The target was RNase H from Desulfobulbaceae: MAIRDALLRIADGSAPAAPKKSSAPSLPFSRPEGTSVAPAPRPGEECLLYTDGASRGNPGEAGAGVVLLDGDRRQVASRAIYLGQCTNNVAEYRALLAGLELALQNGCERLAIFLDSELIVRQISGQYKVKNAHLQPLYIQAKGLLQRLRGWRIKHVPRAENSEADQLANRGIDEKKMGATNPAGQACTS

The starting design was an 85-residue minibinder: PLSAYEEAREARWYNALIRELERRGHHGAAAVLRRYHALLRRRHERQRNYAQFDPEEYYEEDYEILNRMRILREQLRRYGLQIHQ

The site comprised the target's N-terminal helix, the segment from Ala54 to Asn58 with nearby Thr87 to Asn89, and a patch between Glu118 and Leu135. The binder's first helix lay against the N-terminal helix, while its third helix made most of the other contacts. All structures, and all judgements of stronger, weaker or unchanged binding, were computed rather than measured.

The first variant modified the binder through p.Glu60Ala, and its predicted affinity fell. In the third helix, Glu60 had hydrogen-bonded to target Thr87, rested against Asn89 and made a backbone hydrogen bond to Asn58. The variant could not be placed reliably, but losing the polar side chain plausibly accounted for the decline.

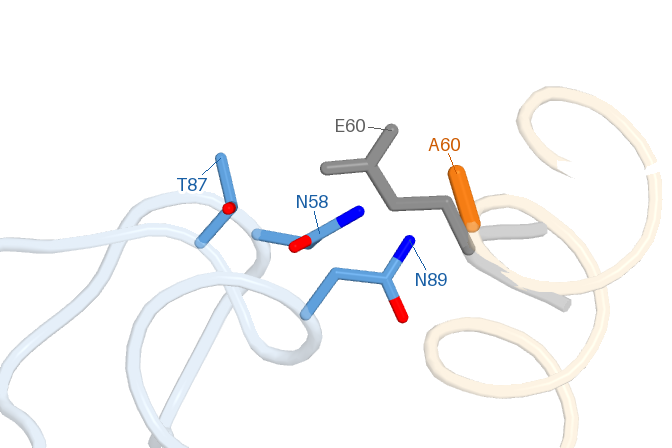
The p.Glu60Ala mutation overlaid on the earlier pose near target Asn58, Thr87 and Asn89, with the old side chain gray, the new one orange and target residues blue. These views use one predicted model apiece and draw its polar contacts as dashes; the description keeps to bonds found in a majority of the models.

The mutation p.Glu56Trp weakened predicted binding. Near the start of the third helix, Glu56 had nestled among target Leu119, Lys131, Asn132 and Leu135, hydrogen-bonding to Gln123 and the backbone of Lys131 and Asn132. No dependable pose emerged; a bulky indole probably could neither fit there nor replace the carboxylate as a hydrogen-bond acceptor.

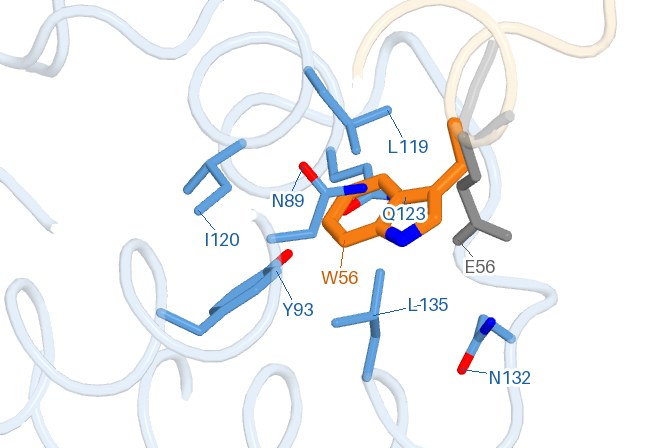
The p.Glu56Trp mutation overlaid on the earlier pose near target Leu119, Gln123 and Asn132.

The computed annotation for p.Tyr63Met was affinity-reducing. Tyr63, midway along the third helix, had lain against target Ser55 and Asn88 and hydrogen-bonded to the Ser55 backbone. Methionine lacks a comparable polar group, which may have mattered, although its placement was uncertain.

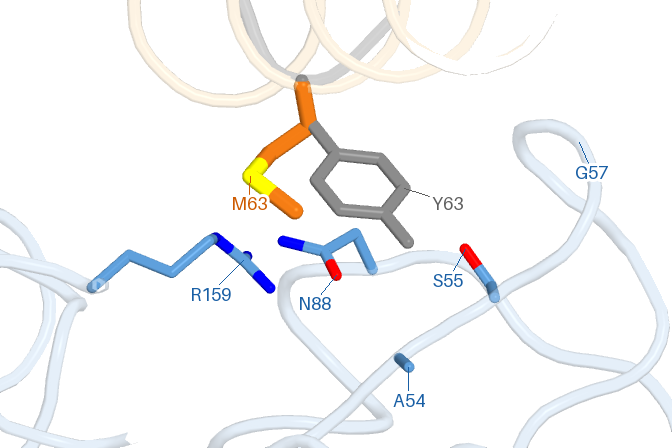
The p.Tyr63Met mutation overlaid on the earlier pose near target Ser55 and Asn88.

The combination p.Trp13Tyr + p.His26Tyr + p.Phe53Leu was expected to weaken binding. Trp13, in the first helix, had covered target Ala6, Leu7 and Ile10, whereas the two loop residues had no persistent target contact. A smaller ring may have covered this hydrophobic patch less well, but the pose was unreliable and the mutations' effects were inseparable.

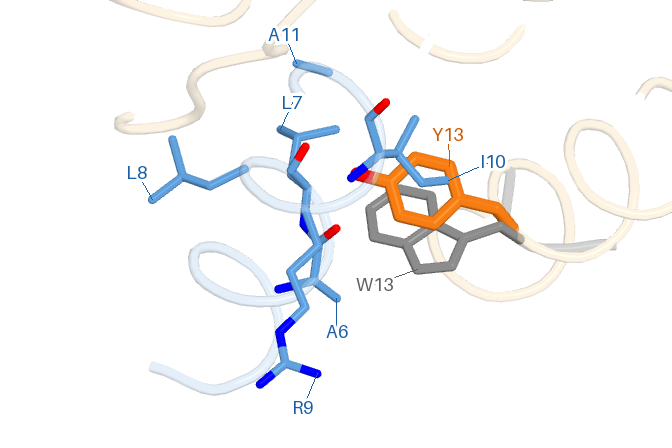
The p.Trp13Tyr mutation overlaid on the earlier pose near target Ala6, Leu7 and Ile10.

If p.Trp13Phe + p.Arg24Gln + p.Tyr63Gln were made, the model indicated, binding would probably be compromised. All three original residues had touched the target, with Arg24 of the first helix meeting target Ile3. Without a trustworthy pose, the loss could not be traced to any one of them.

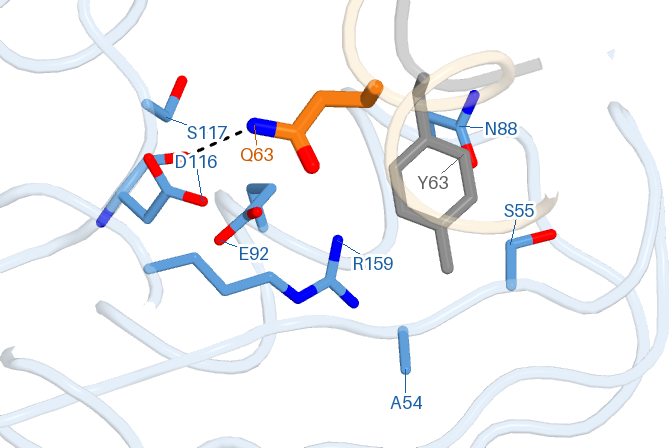
The p.Tyr63Gln mutation near target Ser55 and Asn88.

The binder carrying p.Asn67Tyr far outperformed the running best, until then the starting design, in predicted binding. Asn67, in the third helix, had only grazed target Ser55, Arg56 and Gly57, whereas tyrosine lay against Arg56 and Gly57. The binder shifted, and its Tyr63 gained contact with target Asn58. The broad ring probably suited the surface left accessible by glycine. This variant became the running best.

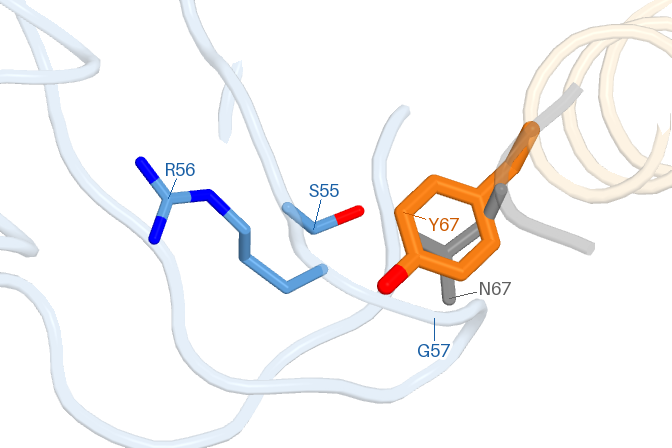
The p.Asn67Tyr mutation beside target Ser55, Arg56 and Gly57.

When the binder was modified through p.Glu6Trp + p.His44Glu + p.Tyr67Asp, its computed affinity fell. Positions 6 and 44, in the first and second helices, had no lasting target contact before or after. In a shifted pose, Asp67 merely brushed target Ser55 and Gly57, making loss of the ring a likely, though not isolated, cause.

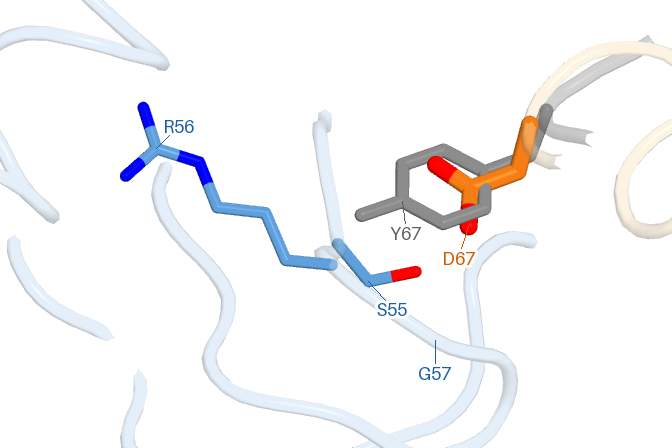
The p.Tyr67Asp mutation beside target Ser55, Arg56 and Gly57.

The mutation p.Glu64Thr strengthened modelled binding and was carried forward. In the third helix, Glu64 had both leaned on and hydrogen-bonded to target Asn58; threonine kept just the hydrogen bond as the pose adjusted. The contacts alone did not explain the gain, although a short, neutral side chain may be less costly to immobilize and strip of water.

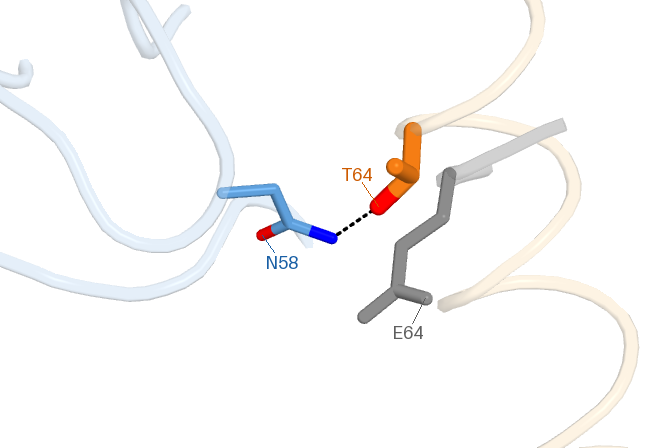
The p.Glu64Thr mutation beside target Asn58.

The prediction classed p.Leu17Met as affinity-neutral, and it was not retained. Leu17, in the first helix, had touched target Leu7, and methionine also reached Ile10 in a shifted pose. Either hydrophobic side chain apparently served this nonpolar surface.

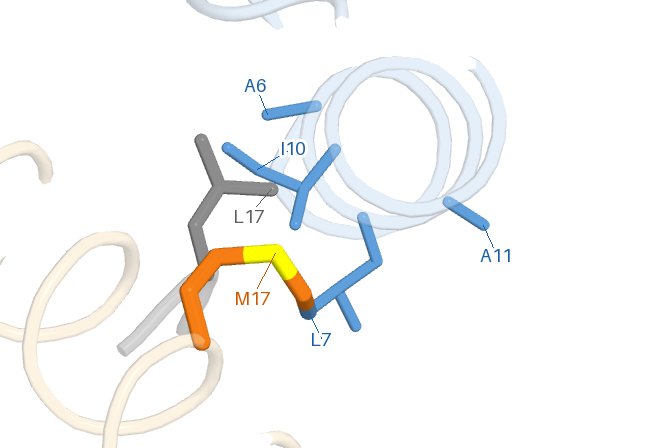
The p.Leu17Met mutation near target Leu7 and Ile10.

The mutation p.His84Asn was expected to leave binding about as it was. In the binder's C-terminal tail, His84 had by now lost its initial contact with target Asp12. Asparagine met target Ala18 and Pro19, and a shift brought binder Leu81 against target Ala6. These peripheral contacts seemed to add little, and the running best stood.

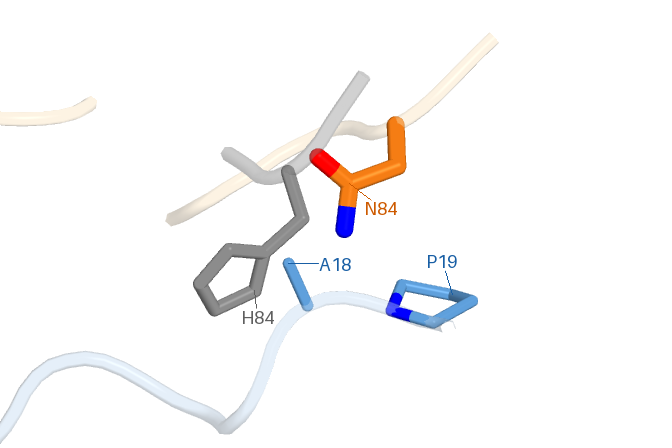
The p.His84Asn mutation near target Ala18 and Pro19.

If p.Arg9Ser + p.Glu56Gln + p.Tyr59Phe were made, binding would, by prediction, be severely compromised. Arg9, in the first helix, had no stable target contact, but Tyr59, in the third, had rested on target Glu118 and Leu119 and hydrogen-bonded to Glu118. Phenylalanine lacked the hydroxyl for that bond, while glutamine removed the charge from the polar network around binder position 56. Either change could have been costly, but no reliable pose was found and neither was tested alone.

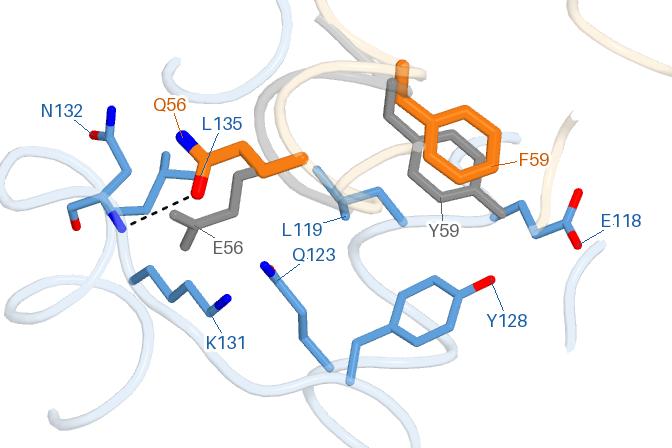
The p.Glu56Gln + p.Tyr59Phe mutations near target Glu118, Gln123, Lys131 and Asn132.

The mutation p.Gly80Tyr left predicted binding essentially unchanged and was set aside. Late in the third helix, Gly80 had scarcely reached target Arg4; tyrosine hydrogen-bonded to it and lay against both Arg4 and Leu8. As the pose moved, the first helix gained contacts with target Ala6 and Ile10, but binder Leu17 left target Leu7, so gains and losses may have cancelled.

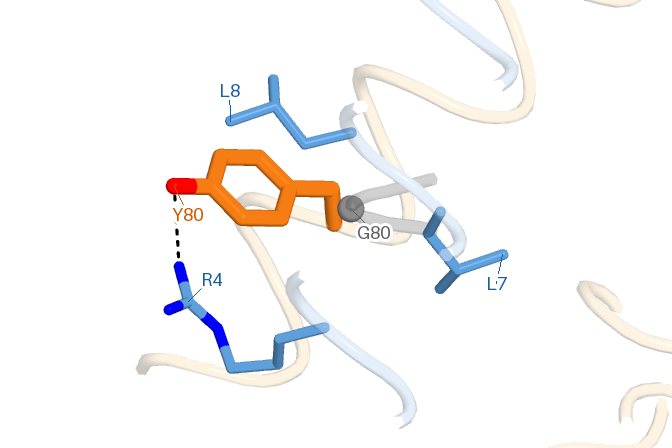
The p.Gly80Tyr mutation near target Arg4, Leu7 and Leu8.

On its own, p.Tyr63Gln was computed to be affinity-reducing. Glutamine stayed against target Asn88 but lost the tyrosine's contact with Asn58 and its hydrogen bond to the Ser55 backbone. The pose shifted, and binder Leu17 parted from target Leu7. The decline plausibly reflected these losses, for which no new bond compensated.

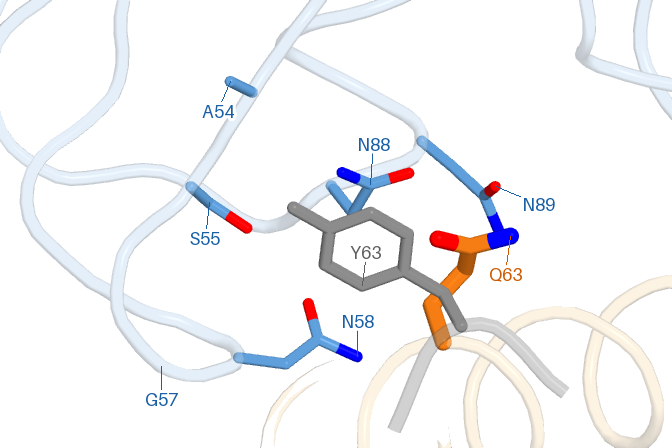
The p.Tyr63Gln mutation among target Ser55, Asn58 and Asn88.

The combination p.Trp13Leu + p.Glu60Asp + p.Gly80Ala was expected to improve binding, and it became the running best. Trp13 no longer had a steady target contact, and leucine made none. Asp60 exchanged the glutamate's hydrogen bonds to target Thr87 and Asn89 for one to Asn58, keeping its backbone bond there. Ala80, which favors a helix more than glycine does, settled against target Leu7 and Leu8. In the shifted pose, binder Tyr14 met target Ile10, binder Leu21 met target Ile3, and binder Leu17 moved from target Leu7 to Ala6. No single mutation could be credited.

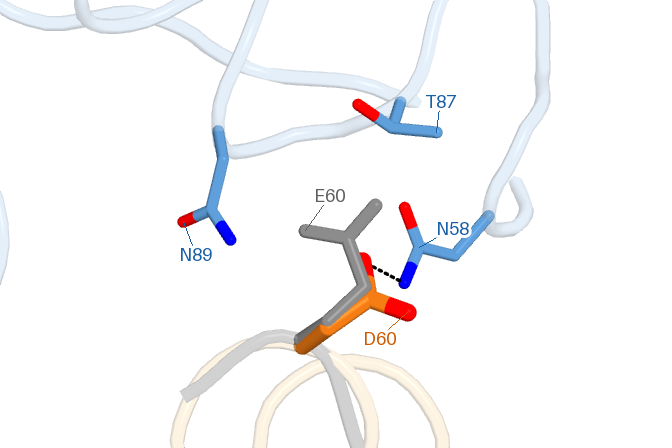
The p.Glu60Asp mutation near target Asn58, Thr87 and Asn89.

With the binder modified through p.Leu66Met, predicted affinity held steady. Neither side chain at this third-helix position engaged the target consistently. New contacts elsewhere, from binder Tyr14 to target Pro16 and from the binder's Ala80 backbone to target Arg4, brought no evident benefit, and leucine was kept.

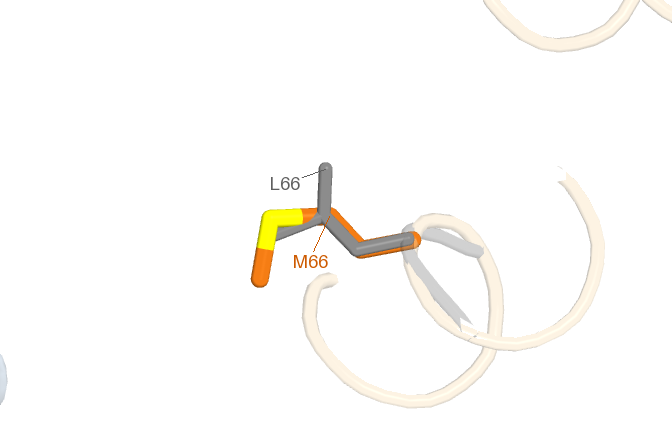
The p.Leu66Met mutation, with no target residue close enough to be drawn.

The mutation p.Tyr63Asn left modelled binding about the same and was not adopted. Asparagine lost the interactions with target Ser55 and Asn58, but remained against Asn88 and hydrogen-bonded to Asn89; the binder's Ala80 backbone also bonded to target Arg4. These replacements may explain why asparagine was tolerated where methionine and glutamine were not, although each was tested in a different background.

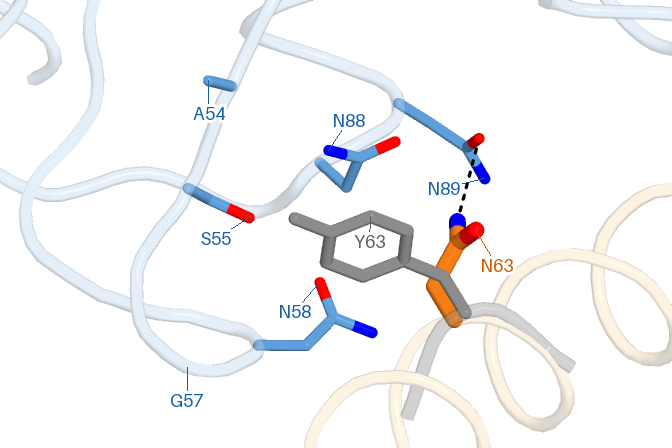
The p.Tyr63Asn mutation among target Ser55, Asn58, Asn88 and Asn89.

If p.Arg9Glu + p.Tyr63Arg + p.Tyr67Asn were made, predicted binding would be greatly compromised. Position 9 still had no steady target contact. Arg63 formed salt bridges with target Asp52, Glu92 and Asp116 but approached the like-charged Arg159. Asn67 traded the ring's packing for hydrogen bonds to target Arg159 and the Ser55 backbone. Although the first helix gained contacts, binder Thr64 and the Asp60 backbone both lost hydrogen bonds to target Asn58. These losses, with repulsion and the cost of burying charge, may have outweighed the salt bridges.

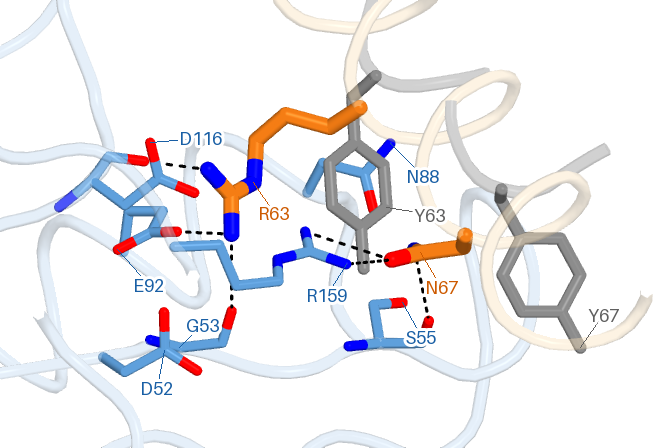
The p.Tyr63Arg + p.Tyr67Asn mutations near target Asp52, Ser55, Glu92, Asp116 and Arg159.

The best design overall carried p.Trp13Leu + p.Glu60Asp + p.Glu64Thr + p.Asn67Tyr + p.Gly80Ala. It had a confidently modelled interface and was predicted to bind far better than the starting design. Its sequence was: PLSAYEEAREARLYNALIRELERRGHHGAAAVLRRYHALLRRRHERQRNYAQFDPEEYYDEDYTILYRMRILREQLRRYALQIHQ

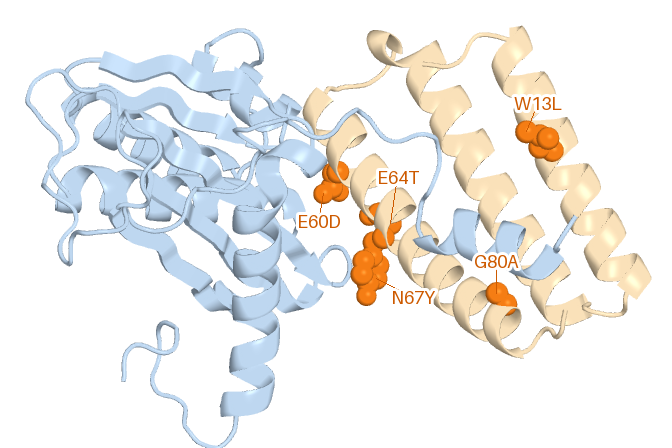
The final complex, with the target pale blue, the binder pale orange and side chains that differ from the start as orange spheres.

Taken together, the predictions favored an interface carried by the binder's third helix. At one end, Glu56 supplied a carboxylate to target Gln123 and the backbone of Lys131 and Asn132, and binder Tyr59 offered a hydroxyl to target Glu118. Further along, the short polar side chains of Asp60 and Thr64 engaged target Asn58. Binder position 63 was best served by a neutral residue able to make a hydrogen bond there, tyrosine or asparagine, and Tyr67 against target Arg56 and Gly57 gave the largest predicted gain. Binder Tyr14, Leu17, Leu21 and Ala80 provided hydrophobic cover for the target's N-terminal helix, where trying methionine at 17 or tyrosine at 80 had brought no advantage.

The predictions disfavored tryptophan at binder position 56, alanine at 60, and methionine or glutamine at 63. They also went against combinations that removed the ring at 67, put arginine at 63, or stripped both the charge at 56 and the hydroxyl at 59. Extra contacts, even salt bridges, did not by themselves raise predicted affinity.